User: The target is a TerB family tellurite resistance protein from Candidatus Hydrogenedentes.

Target sequence: MLERLNRHEQRCLMELLVYLTRADHTVMEAKREMLREYSELLEVELDSLDKTLTPEEVVPQFQSPASRVIVLQELFRLARLDGNFTIIEQSVLLDIASMMGFPMELVQKIETWVVDGLEWTLRGEDLLDEAAHTILRKA

Starting nanobody, numbered sequentially: QVQLVESGGGLVQAGGSLRLSCAASGITISGYFMAWYRQDPGKQRALVARIISDDYIRYDDSVKGRFTISRDNAKNTVHLQMNSLKPEDTAVYYCNAFSYSERKKYWGQGTQVTVSS

In silico complex, binder last:
Amino acid sequence: MLERLNRHEQRCLMELLVYLTRADHTVMEAKREMLREYSELLEVELDSLDKTLTPEEVVPQFQSPASRVIVLQELFRLARLDGNFTIIEQSVLLDIASMMGFPMELVQKIETWVVDGLEWTLRGEDLLDEAAHTILRKA
Amino acid sequence: QVQLVESGGGLVQAGGSLRLSCAASGITISGYFMAWYRQDPGKQRALVARIISDDYIRYDDSVKGRFTISRDNAKNTVHLQMNSLKPEDTAVYYCNAFSYSERKKYWGQGTQVTVSS
Repeated sequence: MLERLNRHEQRCLMELLVYLTRADHTVMEAKREMLREYSELLEVELDSLDKTLTPEEVVPQFQSPASRVIVLQELFRLARLDGNFTIIEQSVLLDIASMMGFPMELVQKIETWVVDGLEWTLRGEDLLDEAAHTILRKA
Repeated sequence: QVQLVESGGGLVQAGGSLRLSCAASGITISGYFMAWYRQDPGKQRALVARIISDDYIRYDDSVKGRFTISRDNAKNTVHLQMNSLKPEDTAVYYCNAFSYSERKKYWGQGTQVTVSS
């Protein structure tokens, strides 16, 4: 889905991802490696970002409903990927969603989709374990 | 060194209850997907319950409504409340921790649950 964002939007997404992790210092170190994975995926250097930017300044850069959905999906994914979703992170995400014009019902659908995707990935890991005990075994 | 230690298993009559506990050290459980699996003799471990987040929990269909997974982040423990137990719930139960970024699972040694008719 990230390929549907243009280069400027990908940079703006990276700004919001960094903002989210910095908003709650208790998760900042734990999520640093995930943030580096996004930096590599989006080809945006963390040191090149303007850390003084606020969501109010960045959100208007997403001018399509599709880009706003994708951004919110990725923000929820970062917040929940390690299983540690804090009240501060939730507050920041709800503020960003409000700035983007999302009604709460649609925010909830987007979040549910993200959590279902994480569960799907976890079930995939279970399949890897099953295969390790079933095929190509080394006695 | 990551260590998960299960306790609370035992022998119980059908219709009874047990509460399993998993004490974690070497990790902070709030940063992991915590789960309970079961293993029958000669079979692979199967998911029983998983915490995706405190507000998003998944159960195997056979235990839904009878078992409750929870965690206590302050004590770094995970629990499985097992109610209305049936003989088919007899298995070794394992605590599991998974980190998506590490792609690594940690396992406890297991605790035996035996439900008599």

Reply: All structures and binding changes discussed here come from computation, not from laboratory measurement.

User: If F33Y/R50W were the only difference from the starting design, would predicted binding remain the same?

Reply: No, it would fall sharply. In the starting design, our reference, F33 in CDR1 rests against target L81, D82, G83 and L122, while R50 in CDR2 touches L122 and forms a salt bridge with D126. Tryptophan cannot keep that charge pairing, but the variant has no reliable pose, and neither edit can be blamed alone.

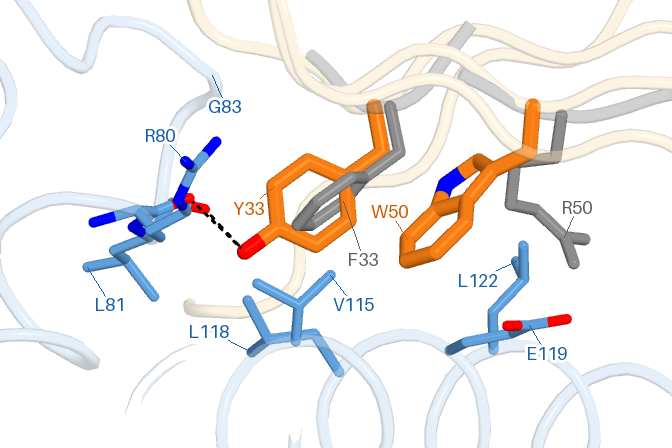
F33Y/R50W near target L81, G83 and L122, with old side chains gray, new ones orange and target residues blue. The close-ups each come from a single predicted structure, whose polar contacts are dashed; only those that persist from model to model count as bonds in the text.

User: Estimate whether Y100R, in CDR3, improves, impairs or maintains binding.

Reply: It likely maintains it. Y100 lies against target L81 and T121. Arginine instead hydrogen-bonds to the L81 backbone, bonds through its own backbone to D82, and touches L118 and L122. Binder R71 loses its bond to the target's G83 backbone, so gains and losses may cancel. The reference stays.

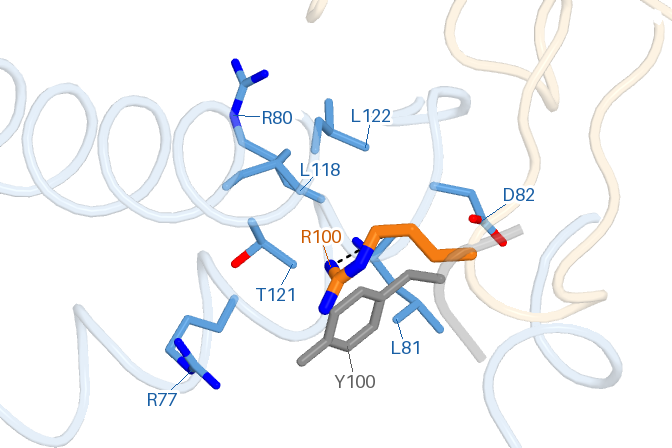
Y100R with target L81, D82, L118, T121 and L122.

User: How would you describe the predicted impact of R58Y/S101N?

Reply: Positive, most likely. In CDR2, R58 forms salt bridges with target D116 and E119. Tyrosine gives those up, but lies against V115 and E119 and hydrogen-bonds to D116 and the helix backbone. In CDR3, S101 has no consistent partner, whereas asparagine reaches the backbone of target A30. Either edit could contribute, and both enter the new reference.

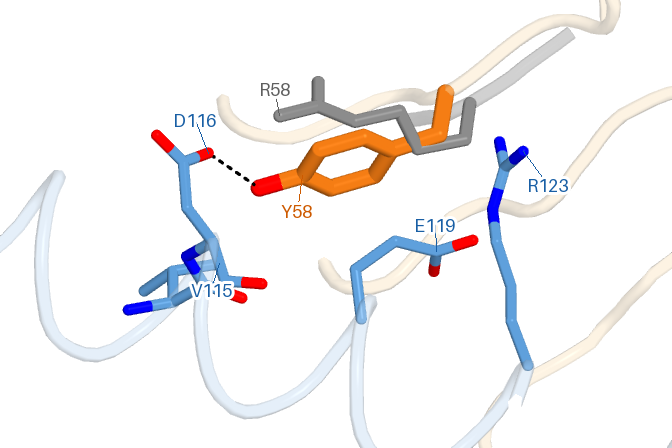
R58Y with target V115, D116, E119 and R123.

User: With F33W as the only change, would modelled binding stay the same?

Reply: No, it would drop steeply. F33 now sits among target L81, G83, L118 and L122. Tryptophan keeps L118 and L122, adds E119 and hydrogen-bonds to the L81 backbone, but leaves G83. The contacts alone hardly explain so large a loss; the bigger ring may fit poorly between the target's loop and helix.

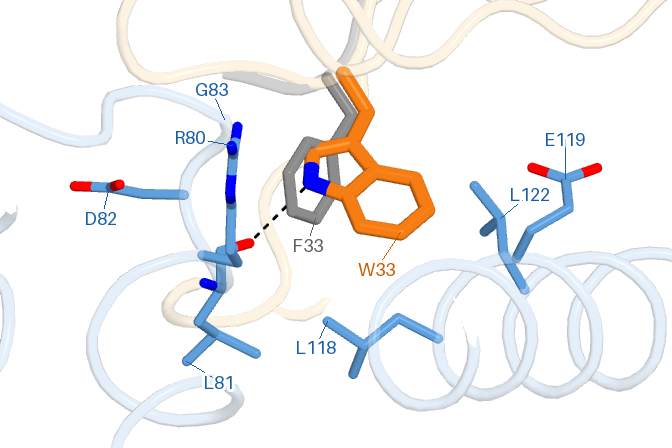
F33W with target L81, G83, L118, E119 and L122.

User: Is I52R/N101W expected to improve, impair or maintain binding?

Reply: It likely impairs it severely. In the reference, I52 in CDR2 covers target V115 and L118, and N101 bonds to the A30 backbone. Putting a charge on that hydrophobic patch could be costly, as could replacing a small amide with a bulky ring. The variant gives no trustworthy pose, and the two effects cannot be separated.

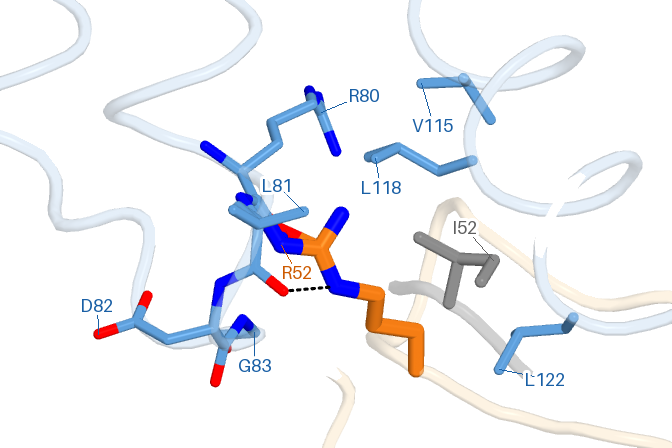
I52R with target V115, L118 and L122.

User: What impact would you predict for F33L?

Reply: A negative one, most likely. Leucine retains target L118 and L122 and touches D82, but loses phenylalanine's contacts with L81 and G83. With tryptophan also faring poorly, this suggests the site selects for size and shape as well as hydrophobicity. F33 stays.

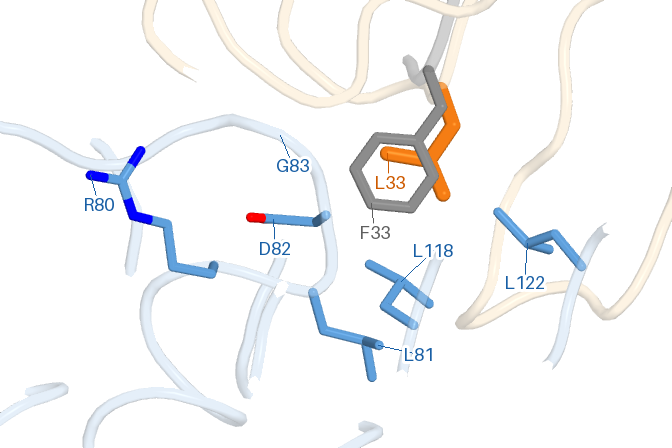
F33L with target L81, D82, G83, L118 and L122.

User: If Y100R were added to the current reference, would predicted binding remain the same?

Reply: No, it would increase. Replacing tyrosine's contacts with target L81 and T121, arginine lies along L81 and L118 and again bonds to the L81 backbone and D82. This time binder S99 and the N101 backbone also bond to D82. The edit was neutral before R58Y/S101N, so its value seems to depend on its surroundings. It joins the reference.

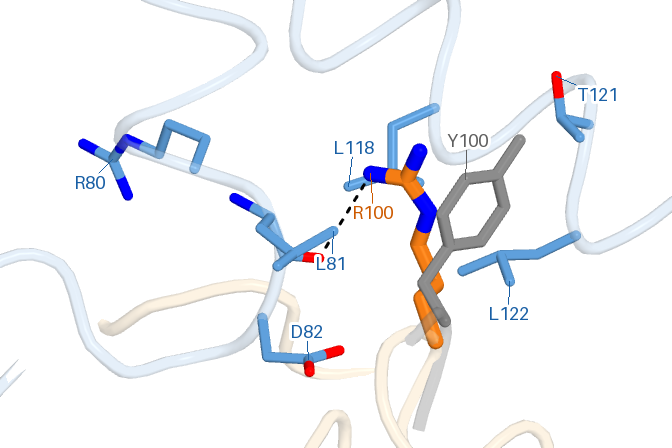
Y100R with target L81, D82, L118 and T121.

User: Estimate whether G31I, in CDR1, strengthens, weakens or maintains binding.

Reply: It likely maintains it. Glycine only grazes the target's D82–N84 loop. Isoleucine settles against N84, but the bonds from binder S99, R100 and N101 to D82 disappear, perhaps offsetting that gain. The edit is not kept.

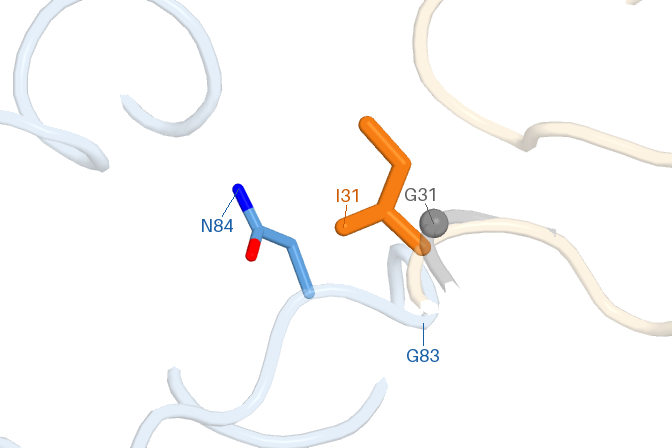
G31I with target G83 and N84.

User: How would you describe the expected impact of R100L?

Reply: Negative, most likely. Leucine touches only target L122, giving up arginine's contacts with L81, L118 and D82, and binder S99 and N101 release D82 too. Its side chain cannot donate a hydrogen bond, so a long donor that reaches the L81 backbone seems more useful here. R100 stays.

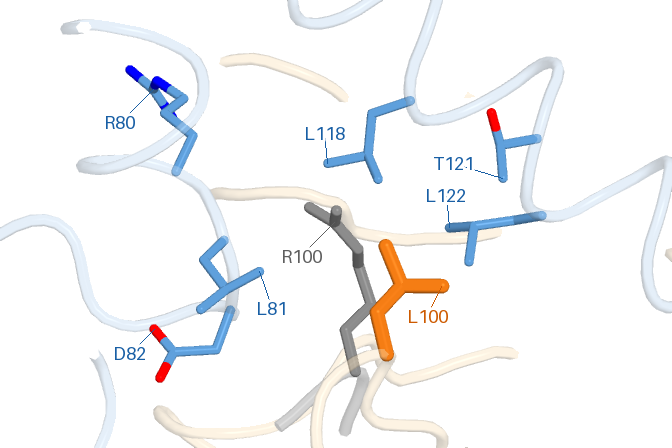
R100L with target L81, D82, L118 and L122.

User: If Y59P, in CDR2, were the only difference, would computed binding be unchanged?

Reply: No, it would rise. Y59 just brushes target R123, and proline has no lasting target contact, so direct contacts do not explain the gain. Nearby, binder R50 regains its salt bridge with D126 and I52 touches E119 again, though binder Q44 leaves H133. Proline restricts the backbone and may position its neighbours better. This variant becomes the reference.

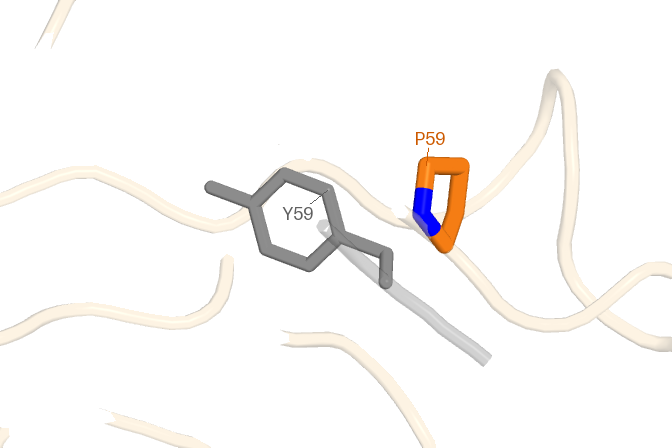
Y59P, with no target residue near enough to be drawn.

User: Should F33R/Y56E improve, impair or maintain predicted binding?

Reply: It likely impairs it greatly. In the reference, F33 contacts target D82, G83, L118 and L122. Y56, in CDR2, nestles among R80, E111, T112 and V115 and hydrogen-bonds to Q108 and T112. Both rings give way to charges, plausibly placing arginine against leucines and glutamate beside E111. No dependable pose emerges, and the blame cannot be divided.

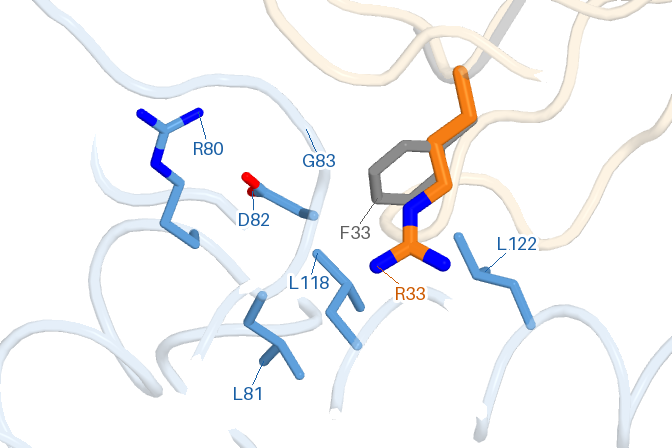
F33R, laid onto the earlier design's pose, with target D82, G83, L118 and L122.

User: What is the predicted impact of Y58S?

Reply: Strongly negative, most likely. Y58 spans target V115, D116 and E119, bonding to both the side chain and backbone of D116. Serine manages only a hydrogen bond to E119, and binder L47 and R50 lose their holds on R123 and E119, respectively. A hydroxyl without the ring's reach appears insufficient.

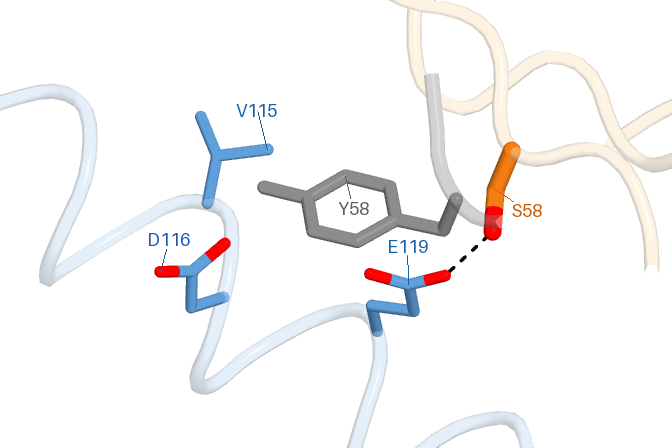
Y58S with target V115, D116 and E119.

User: With Y58H instead, would modelled binding match the reference?

Reply: No, it would decrease markedly. Histidine touches target E119 but loses tyrosine's contacts with V115 and D116. Binder I52 also slips off L118, and Y56 loses its bond to Q108. The smaller ring seems unable to span this stretch of helix.

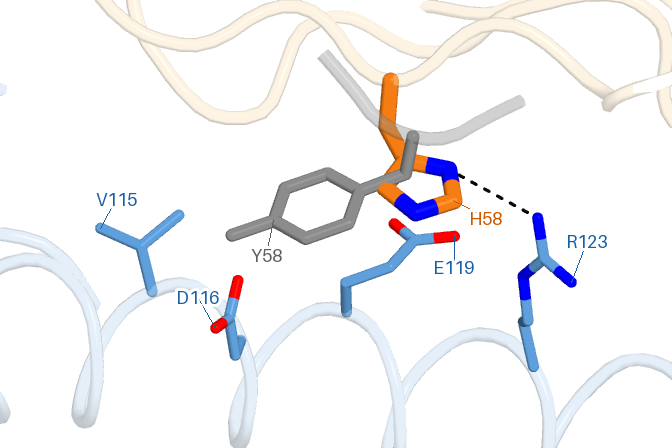
Y58H with target V115, D116, E119 and R123.

User: Estimate whether Y58R, restoring the starting residue, improves, impairs or maintains binding.

Reply: It likely impairs it heavily. Arginine forms a salt bridge with target D116 and touches E119, but loses V115 and the bond to the D116 backbone. Even beside acidic residues, charge pairing apparently cannot replace tyrosine's fit. This isolates Y58 as important in the current reference, which keeps it.

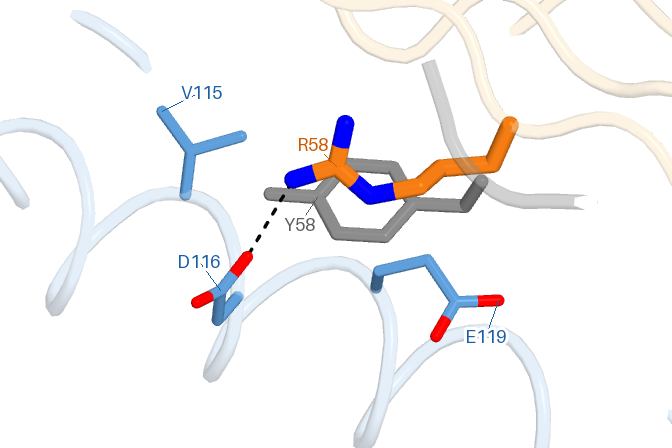
Y58R with target V115, D116 and E119.

User: How would you describe the likely impact of Y56F/K105D on binding?

Reply: Very negative, by prediction. Phenylalanine lacks the hydroxyl that Y56 can offer to target Q108 and T112. In CDR3, K105 forms salt bridges with target D126 and D129, which aspartate would be expected to repel. No convincing pose is found, and either edit or both could be responsible, so the reference stands.

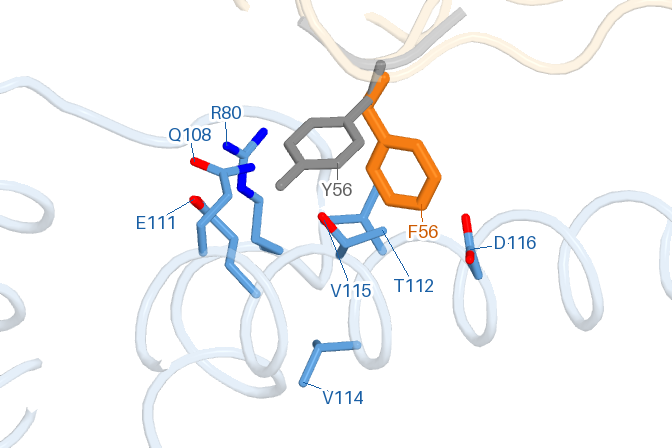
Y56F, laid onto the earlier design's pose, with target R80, Q108, E111, T112 and V115.

User: Which design comes out best overall?

Reply: The one carrying R58Y/Y59P/Y100R/S101N, which has a confidently modelled interface and is predicted to bind far better than the start.

Its sequence is: QVQLVESGGGLVQAGGSLRLSCAASGITISGYFMAWYRQDPGKQRALVARIISDDYIYPDDSVKGRFTISRDNAKNTVHLQMNSLKPEDTAVYYCNAFSRNERKKYWGQGTQVTVSS

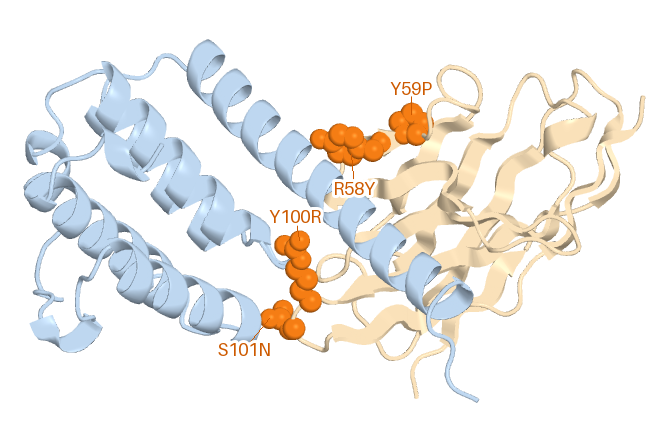
The whole final complex, with the target pale blue, the binder pale orange and side chains that differ from the start as orange spheres.

User: What does this target want from a binder?

Reply: The predictions favor a close hydrophobic fit over target V115, L118 and L122, ringed by polar contacts. At binder position 33 they prefer phenylalanine to leucine or tryptophan, and at 58 they prefer tyrosine, which covers V115 while bonding to D116. Proline at 59 seems to help indirectly. Arginine suits position 100 once Y58 and N101 are present; in the final model it bonds to the target's L81 backbone and T121 and pairs with E125, while N101 reaches D82 and the E29 and A30 backbones.

Binder I52 and Y56 cover more of the helix, and R50 and K105 supply positive charge to its acidic E119, D126 and D129. These four were edited only in pairs, so their individual importance is less certain, but every such pair fared very poorly.

The predictions argue against resizing F33, replacing Y58 with a smaller or charged residue, or putting leucine at 100. More tentatively, they discourage charges on the hydrophobic patch and acidic side chains facing the target's own.